# Mutating a minibinder against spermidine N1-acetyltransferase

The target is spermidine N1-acetyltransferase from Gammaproteobacteria.

Target sequence: MSYSEIESLIKAEQMRQKKSFIDTDDIDKYIFKIKSNAEFITHYTSGQCAGFIAFYCNEPTKKIAFITLVLLAPEFRGKGLASNLINYVIEHCKKNKFEKCSLEVRKDNLSAIKLYEKHGFKIKQDCDAKLLMSISF

Starting binder: NDEKRTFMNEEGTKIVIIERRGEFVTAILIVLDPDSDDPIELIKRYPASLGLDFESLADEFFGLL

This is the structural model for those sequences.
């Protein structure tokens, strides 16, 4: 089923980047948690999962969505697909009347910061190695 | 215990697949573009203990994208 492709992408990236991707000693525990709590939008290209965006949108009383992971398979990077995934979440939030969508991004990931700014995210908080960015609707 | 249901919207542009397996219910919305072979899928998992009605969940899912 579709979760297996998401899991494979996460595990492959963790093998490539180790703790620089996800700072954990137990990737299976991380995957179990994200599968239990997040919604996923995946994009397929020629029958292959090219990537996904994982986000929390589950609790109506919070009114804030949170993007927790954006991941493309390496061969699909640099083709605008990350922008498409971000747009799907933004439109989903607007349709479901969320007030805000937030994310955290590493300060040294300048390209991701620029991409989020292009989509209307603004820096809200500077926390050590990461920035909190949000878009309001 | 296991159960799998497939739903399609009237236009034939969206499919929802809902499967209960063990302790979890997994729902998948597939959005089909007749001009493209590249579908988009939205996936969410629920505790089976919630006892969700599959028809109602499918109707909700059709509206998510």
């Amino acid at each position: 089923m579709s979760y297996s492709e998401i899991e494979s992408l996460i595990k492959a990236e963790q093998m490539r980047q180790k703790k620089s991707f996800i700072d954990t000693d137990d990737i299976d525990k991380y995957i179990f948690k994200i599968k239990s709590n997040a919604e996923f939008i995946t994009h397929y290209t020629s029958g292959q999962c090219a990537g996904f965006i994982a986000f929390y949108c589950n609790e109506p009383t919070k009114k804030i969505a949170f993007i927790t992971l954006v991941l493309l398979a390496p061969e699909f990077r640099g083709k605008g697909l990350a922008s498409n995934l971000i747009n799907y979440v933004i439109e989903h939030c607007k349709k479901n009347k969320f007030e805000k969508c937030s994310l955290e991004v590493r300060k040294d990931n300048l390209s991701a910061i620029k991409l989020y700014e292009k989509h209307g995210f603004k820096i809200k908080q500077d926390c050590d190695a990461k920035l909190l960015m949000s878009i309001s609707f | 215990n296991d159960e799998k249901r497939t739903f399609m919207n009237e236009e034939g542009t969206k499919i929802v697949i809902i499967e209960r397996r063990g302790e979890f219910v997994t729902a998948i919305l597939i959005v089909l573009d007749p001009d493209s072979d590249d579908p988009i899928e939205l996936i969410k998992r629920y505790p089976a203990s919630l006892g969700l009605d599959f028809e109602s969940l499918a109707d909700e899912f059709f509206g998510l994208l």

All structures and binding outcomes here come from computation, and none has been measured.

## The binder's second strand and following loop

The first mutant puts glutamine in place of Arg20, and is predicted to bind much like the template, meaning the best design so far (here, the starting binder). Neither side chain at this second-strand position keeps contact with the target, so the positive charge appears dispensable. Arg20 stays.

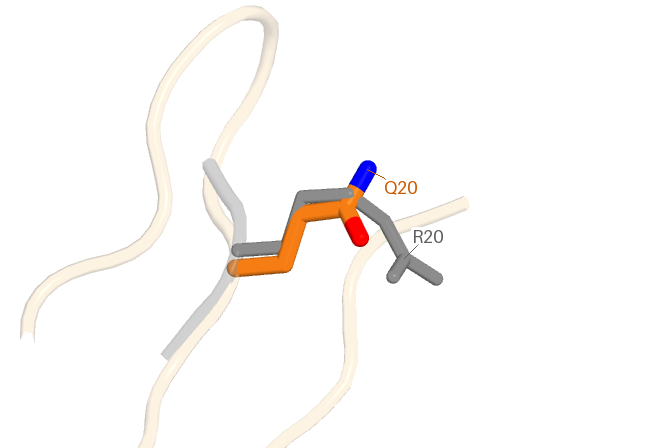
Glutamine in place of binder Arg20, with the old side chain gray and the new one orange; target residues, blue in the close-ups, are too distant to appear. Dashes in these pictures mark polar contacts in a single prediction; the description keeps to bonds found in a majority of the models.

The binder with aspartate in place of Glu23 roughly matches the template in predicted binding. This shortens an acidic loop residue that has no lasting target contact before or after. Glu23 stays.

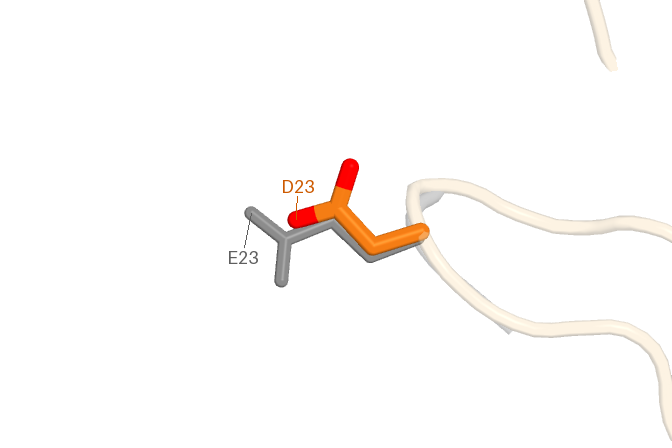
Aspartate in place of binder Glu23, with no target residue near enough to draw.

## The fourth strand

The computed effect of proline in place of Lys44 is a large reduction in binding. In the template, this fourth-strand lysine lies against the target's Glu39 and forms a salt bridge with it, whereas the mutant cannot be placed reliably on the target. Proline removes the charge and the backbone NH, and probably distorts a strand that pairs with the target. The mutation is dropped.

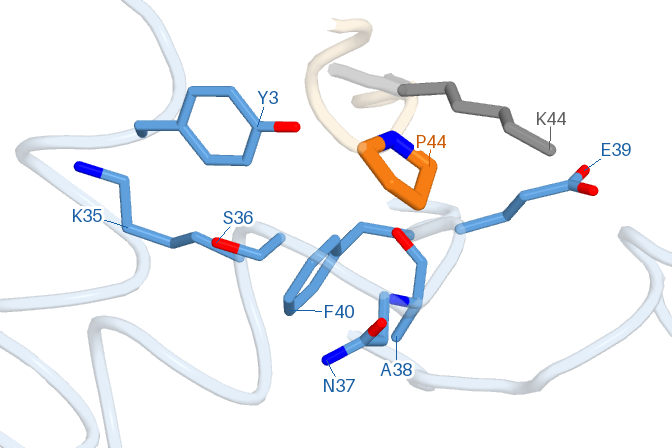
Proline in place of binder Lys44, overlaid on the template's pose near target Lys35, Glu39 and Phe40.

With alanine in place of Ile43 and glutamine in place of Arg45, predicted affinity falls sharply. The template's Ile43 rests on the target's Ser2 and Tyr3 and shares a backbone hydrogen bond with its Phe40. Binder Arg45 lies against target Tyr3 and Lys35 and also has a backbone hydrogen bond to that tyrosine. The mutant has no dependable binding position. Two shorter side chains plausibly leave Tyr3 poorly covered, but their effects cannot be separated. Neither is kept.

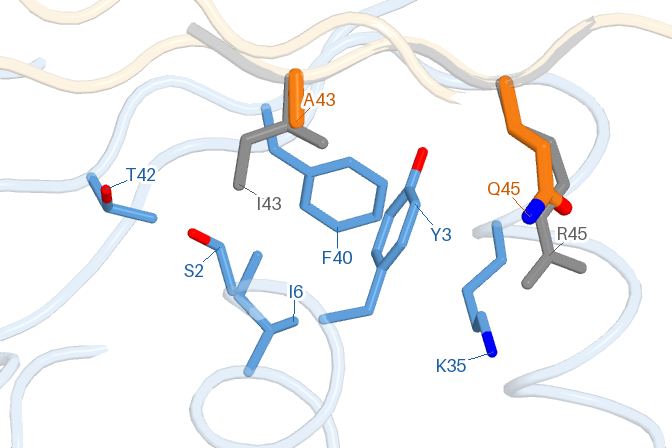
Alanine and glutamine in place of binder Ile43 and Arg45, overlaid on the template's pose near target Ser2, Tyr3, Lys35 and Phe40.

## The second and third strands

For lysine in place of Glu19, modelled binding deteriorates relative to the template. The glutamate, in the second strand, has no persistent target contact, and the lysine only grazes the target's Met1. These contacts do not explain the loss, though the charge reversal might disturb the binder itself. Glu19 stays.

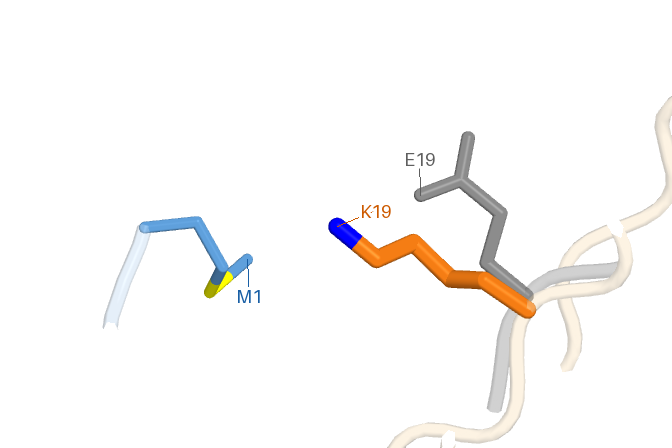
Lysine in place of binder Glu19, beside target Met1.

The mutant with glutamine in place of Phe24 comes out behind the template in predicted affinity. The third-strand phenylalanine sits against Phe32 in a target helix, and glutamine loses that contact. A flexible polar side chain is probably a poor substitute for the ring, either against the target or within the binder's fold. Phe24 is retained.

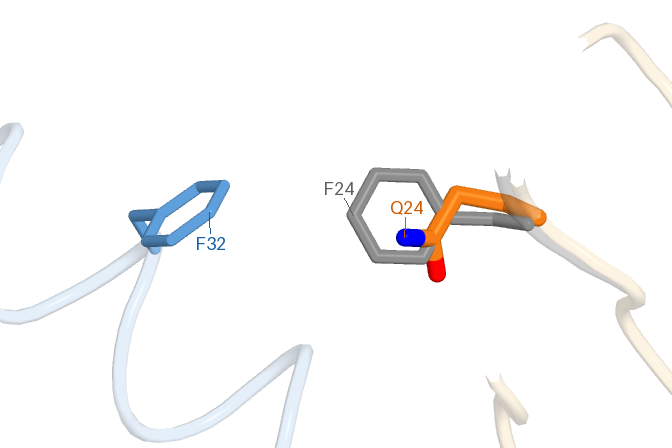
Glutamine in place of binder Phe24, with target Phe32.

## The fourth strand and the C-terminal end

Arginine in place of Ile40, together with isoleucine in place of Leu65, is flagged for a large predicted loss of affinity. In the template, Ile40 leans on the target's Tyr88, and the terminal Leu65 makes a backbone hydrogen bond to the target's Lys95. No convincing complex emerges for the mutant. Putting a charge into a hydrophobic contact looks the harsher change, but neither mutation is isolated. Both are discarded.

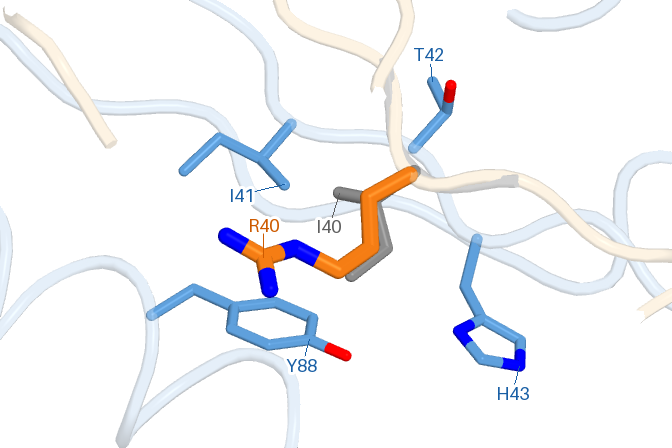
Arginine in place of binder Ile40, overlaid on the template's pose near target His43 and Tyr88.

The binder with proline in place of Ile43 is predicted to underperform the template. It docks differently, and position 43 loses both its packing against target Ser2 and Tyr3 and its backbone bond to target Phe40. Proline cannot donate a backbone hydrogen bond, which likely undermines the strand pairing. Ile43 stays.

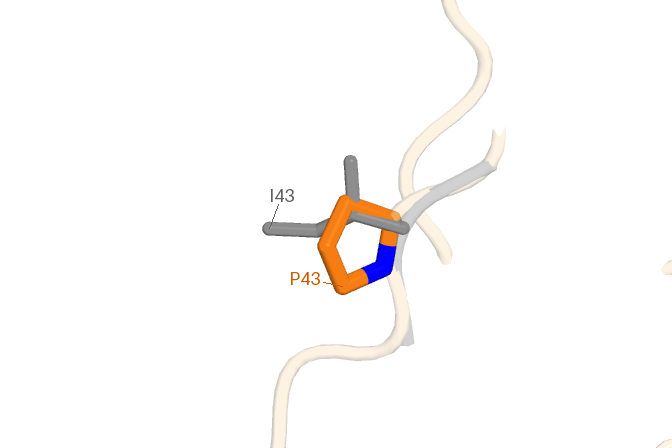
Proline in place of binder Ile43, with the old binder overlaid on the new pose and no target residue in range.

The modelled effect of tyrosine in place of Phe24 plus lysine in place of Leu64 is an improvement in binding. Tyrosine preserves a ring at position 24, though it only brushes target Phe32. In the binder's helix, Leu64 lies against target His92 and hydrogen-bonds to it through the backbone. Lysine keeps both contacts, adding a backbone hydrogen bond to target Asn96 and a salt bridge with target Glu39. That charge pairing is an appealing explanation, but neither mutation is tested alone. The double mutant becomes the template.

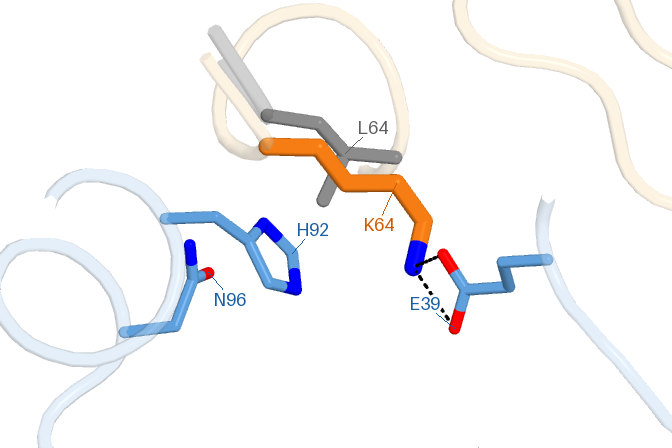
Lysine in place of binder Leu64, with target Glu39, His92 and Asn96.

## Along the paired strands

Predicted affinity increases over the template with arginine in place of Pro39. In this template the proline, early in the fourth strand, only skims the target's Thr42, His43 and Tyr44. Arginine lies against Tyr44 and pairs with its backbone, recovering contacts the starting binder had. Binder Asp38 trades contacts with target Tyr44 and Ser46 for packing against target His43 and a hydrogen bond to target Thr45, while binder Leu42 reaches target Phe55.

Arginine makes no salt bridge here, so the benefit may come from a backbone better suited to a strand and a long side chain that can cover a ring. Arg39 is carried forward.

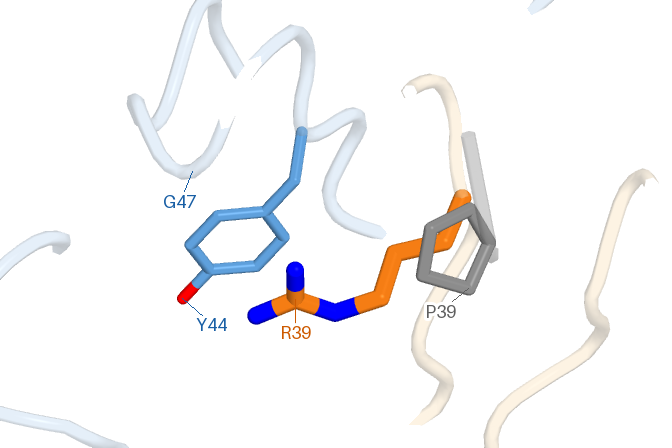
Arginine in place of binder Pro39, with target Tyr44 and Gly47.

For leucine in place of Ile43, computed binding is essentially unchanged. Leucine keeps the packing against target Tyr3 and the backbone bond to target Phe40, while exchanging packing on Phe40 for contact with target Ser2. A similarly sized hydrophobic side chain seems to serve equally well. The template keeps Ile43.

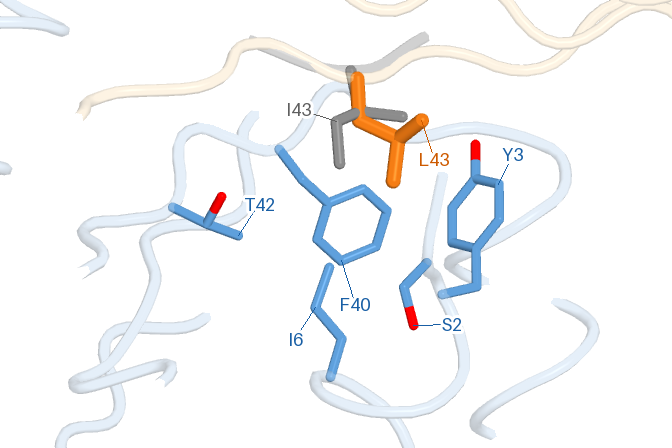
Leucine in place of binder Ile43, among target Ser2, Tyr3, Ile6, Phe40 and Thr42.

The mutant with valine in place of Glu41 comes out about even with the template in predicted affinity. Both residues pair with the backbone of target Thr42 and lie against target Tyr44. Valine also touches target Met1, as binder Arg39 now does, but Arg39 comes off target Tyr44 and binder Asp38 comes off target His43. These shifts may cancel, and the acid seems unnecessary. Glu41 stays.

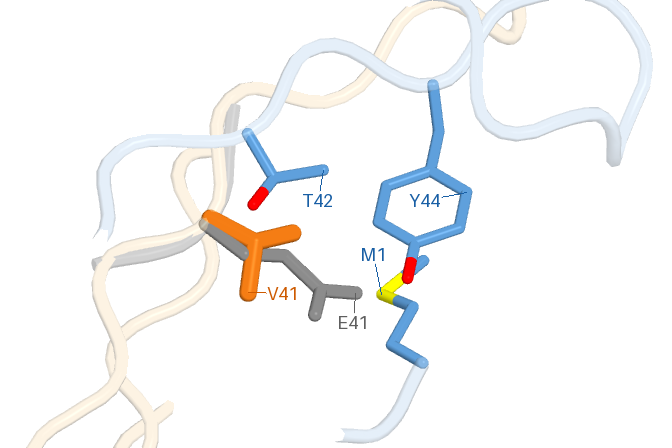
Valine in place of binder Glu41, with target Met1, Thr42 and Tyr44.

Methionine in place of Ile43 is flagged as probably neutral for predicted affinity. It no longer packs against target Phe40, but keeps the backbone bond to it and the contact with target Tyr3. Those two features, shared with isoleucine and leucine and lost with proline, appear to be what matters here. Ile43 stays.

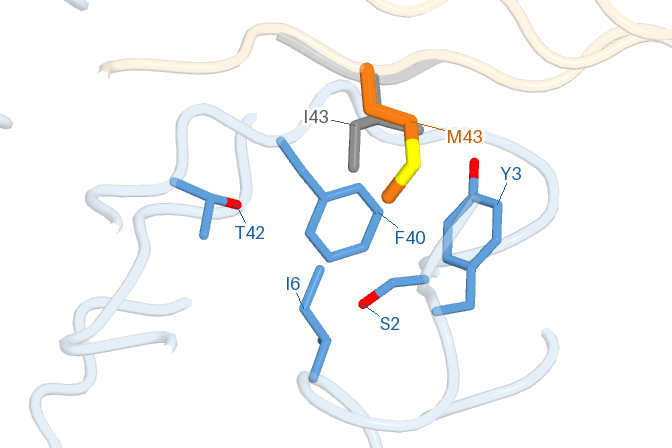
Methionine in place of binder Ile43, among target Ser2, Tyr3, Ile6, Phe40 and Thr42.

## Around the target's His92 helix

The binder with lysine in place of Leu65 falls far short of the template in predicted binding. Position 65 loses its backbone hydrogen bond to target Lys95, and binder Arg45 loses its contacts with target Tyr3, Lys35 and Ser36. New contacts from binder Leu42 to target His92 and binder Lys44 to target Glu39 do not compensate. Repulsion from Lys95, or loss of the leucine's hydrophobic support within the binder, could shift the interface. Leu65 is retained.

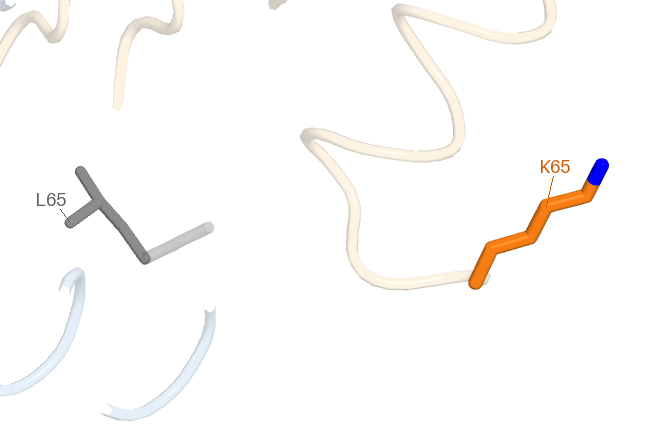
Lysine in place of binder Leu65, with the old binder overlaid on the new pose and no target residue in range.

The computed effect of isoleucine in place of Leu42 on binding is neutral. This fourth-strand position still rests on target Ile41, but swaps target Phe55 for target Glu39. Binder Gly63 gains a backbone hydrogen bond to target Lys95 as binder Lys64 loses one to target His92. Either branched hydrophobic residue seems adequate, and Leu42 stays.

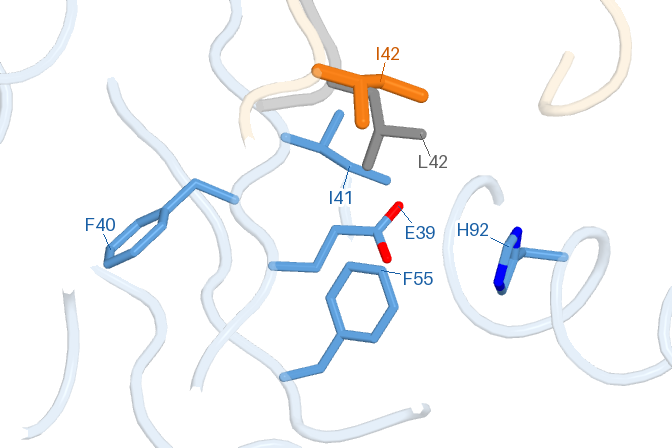
Isoleucine in place of binder Leu42, with target Glu39, Ile41, Phe55 and His92.

With lysine in place of Gly63, predicted affinity rises above the template's. The glycine, near the end of the binder's helix, makes only slight contact with target Lys95, whereas the lysine has a backbone hydrogen bond to target Asn96. Binder Asp38 also gains a hydrogen bond to target His43, while binder Leu42 leaves target Phe55. Lysine favors a helix more than glycine does, so it may help by steadying the backbone. This mutation is kept.

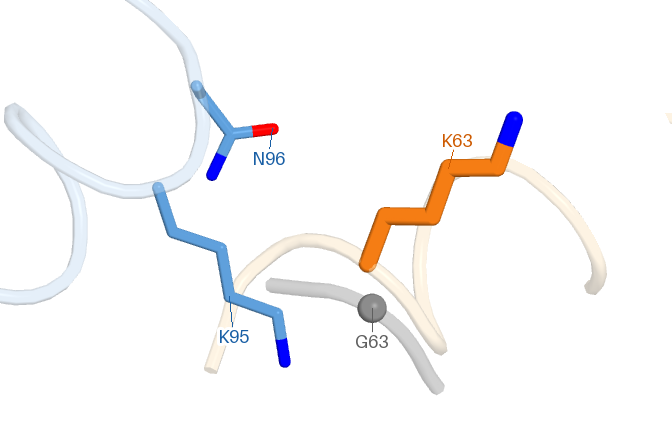
Lysine in place of binder Gly63, with target Lys95 and Asn96.

## The whole interface

The best design carries Tyr24, Arg39, Lys63 and Lys64, and is predicted to bind far better than the starting binder, with a confidently modelled interface.

Best binder: NDEKRTFMNEEGTKIVIIERRGEYVTAILIVLDPDSDDRIELIKRYPASLGLDFESLADEFFKKL

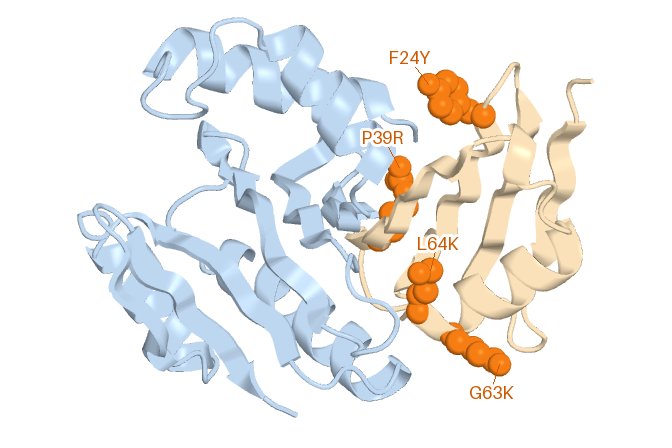
The whole complex, with the target pale blue, the binder pale orange and side chains that differ from the start as orange spheres.

The predictions favor a binder whose fourth strand pairs with the target's, joining the backbones of binder positions 39, 41 and 43 to target Tyr44, Thr42 and Phe40. Arginine does better than proline at 39, while 41 accepts glutamate or valine. Hydrophobic side chains suit the rest of this core: isoleucine at 40 against target Tyr88, leucine or isoleucine at 42 against target Ile41, and isoleucine, leucine or methionine at 43 against target Tyr3. Binder Asp38 and Arg45 flank it with hydrogen bonds.

The binder's C-terminal end supplies a second anchor on target His92, Lys95 and Asn96, where the favored arrangement is Lys63, Lys64 and Leu65. Target Glu39 offers a salt bridge to both Lys44 and Lys64 of the binder, and the better designs keep an aromatic ring at binder position 24.

The predictions argue against proline at binder positions 43 or 44, lysine at 19 or 65, and glutamine at 24. They also disfavor Ala43 combined with Gln45, and Arg40 combined with Ile65.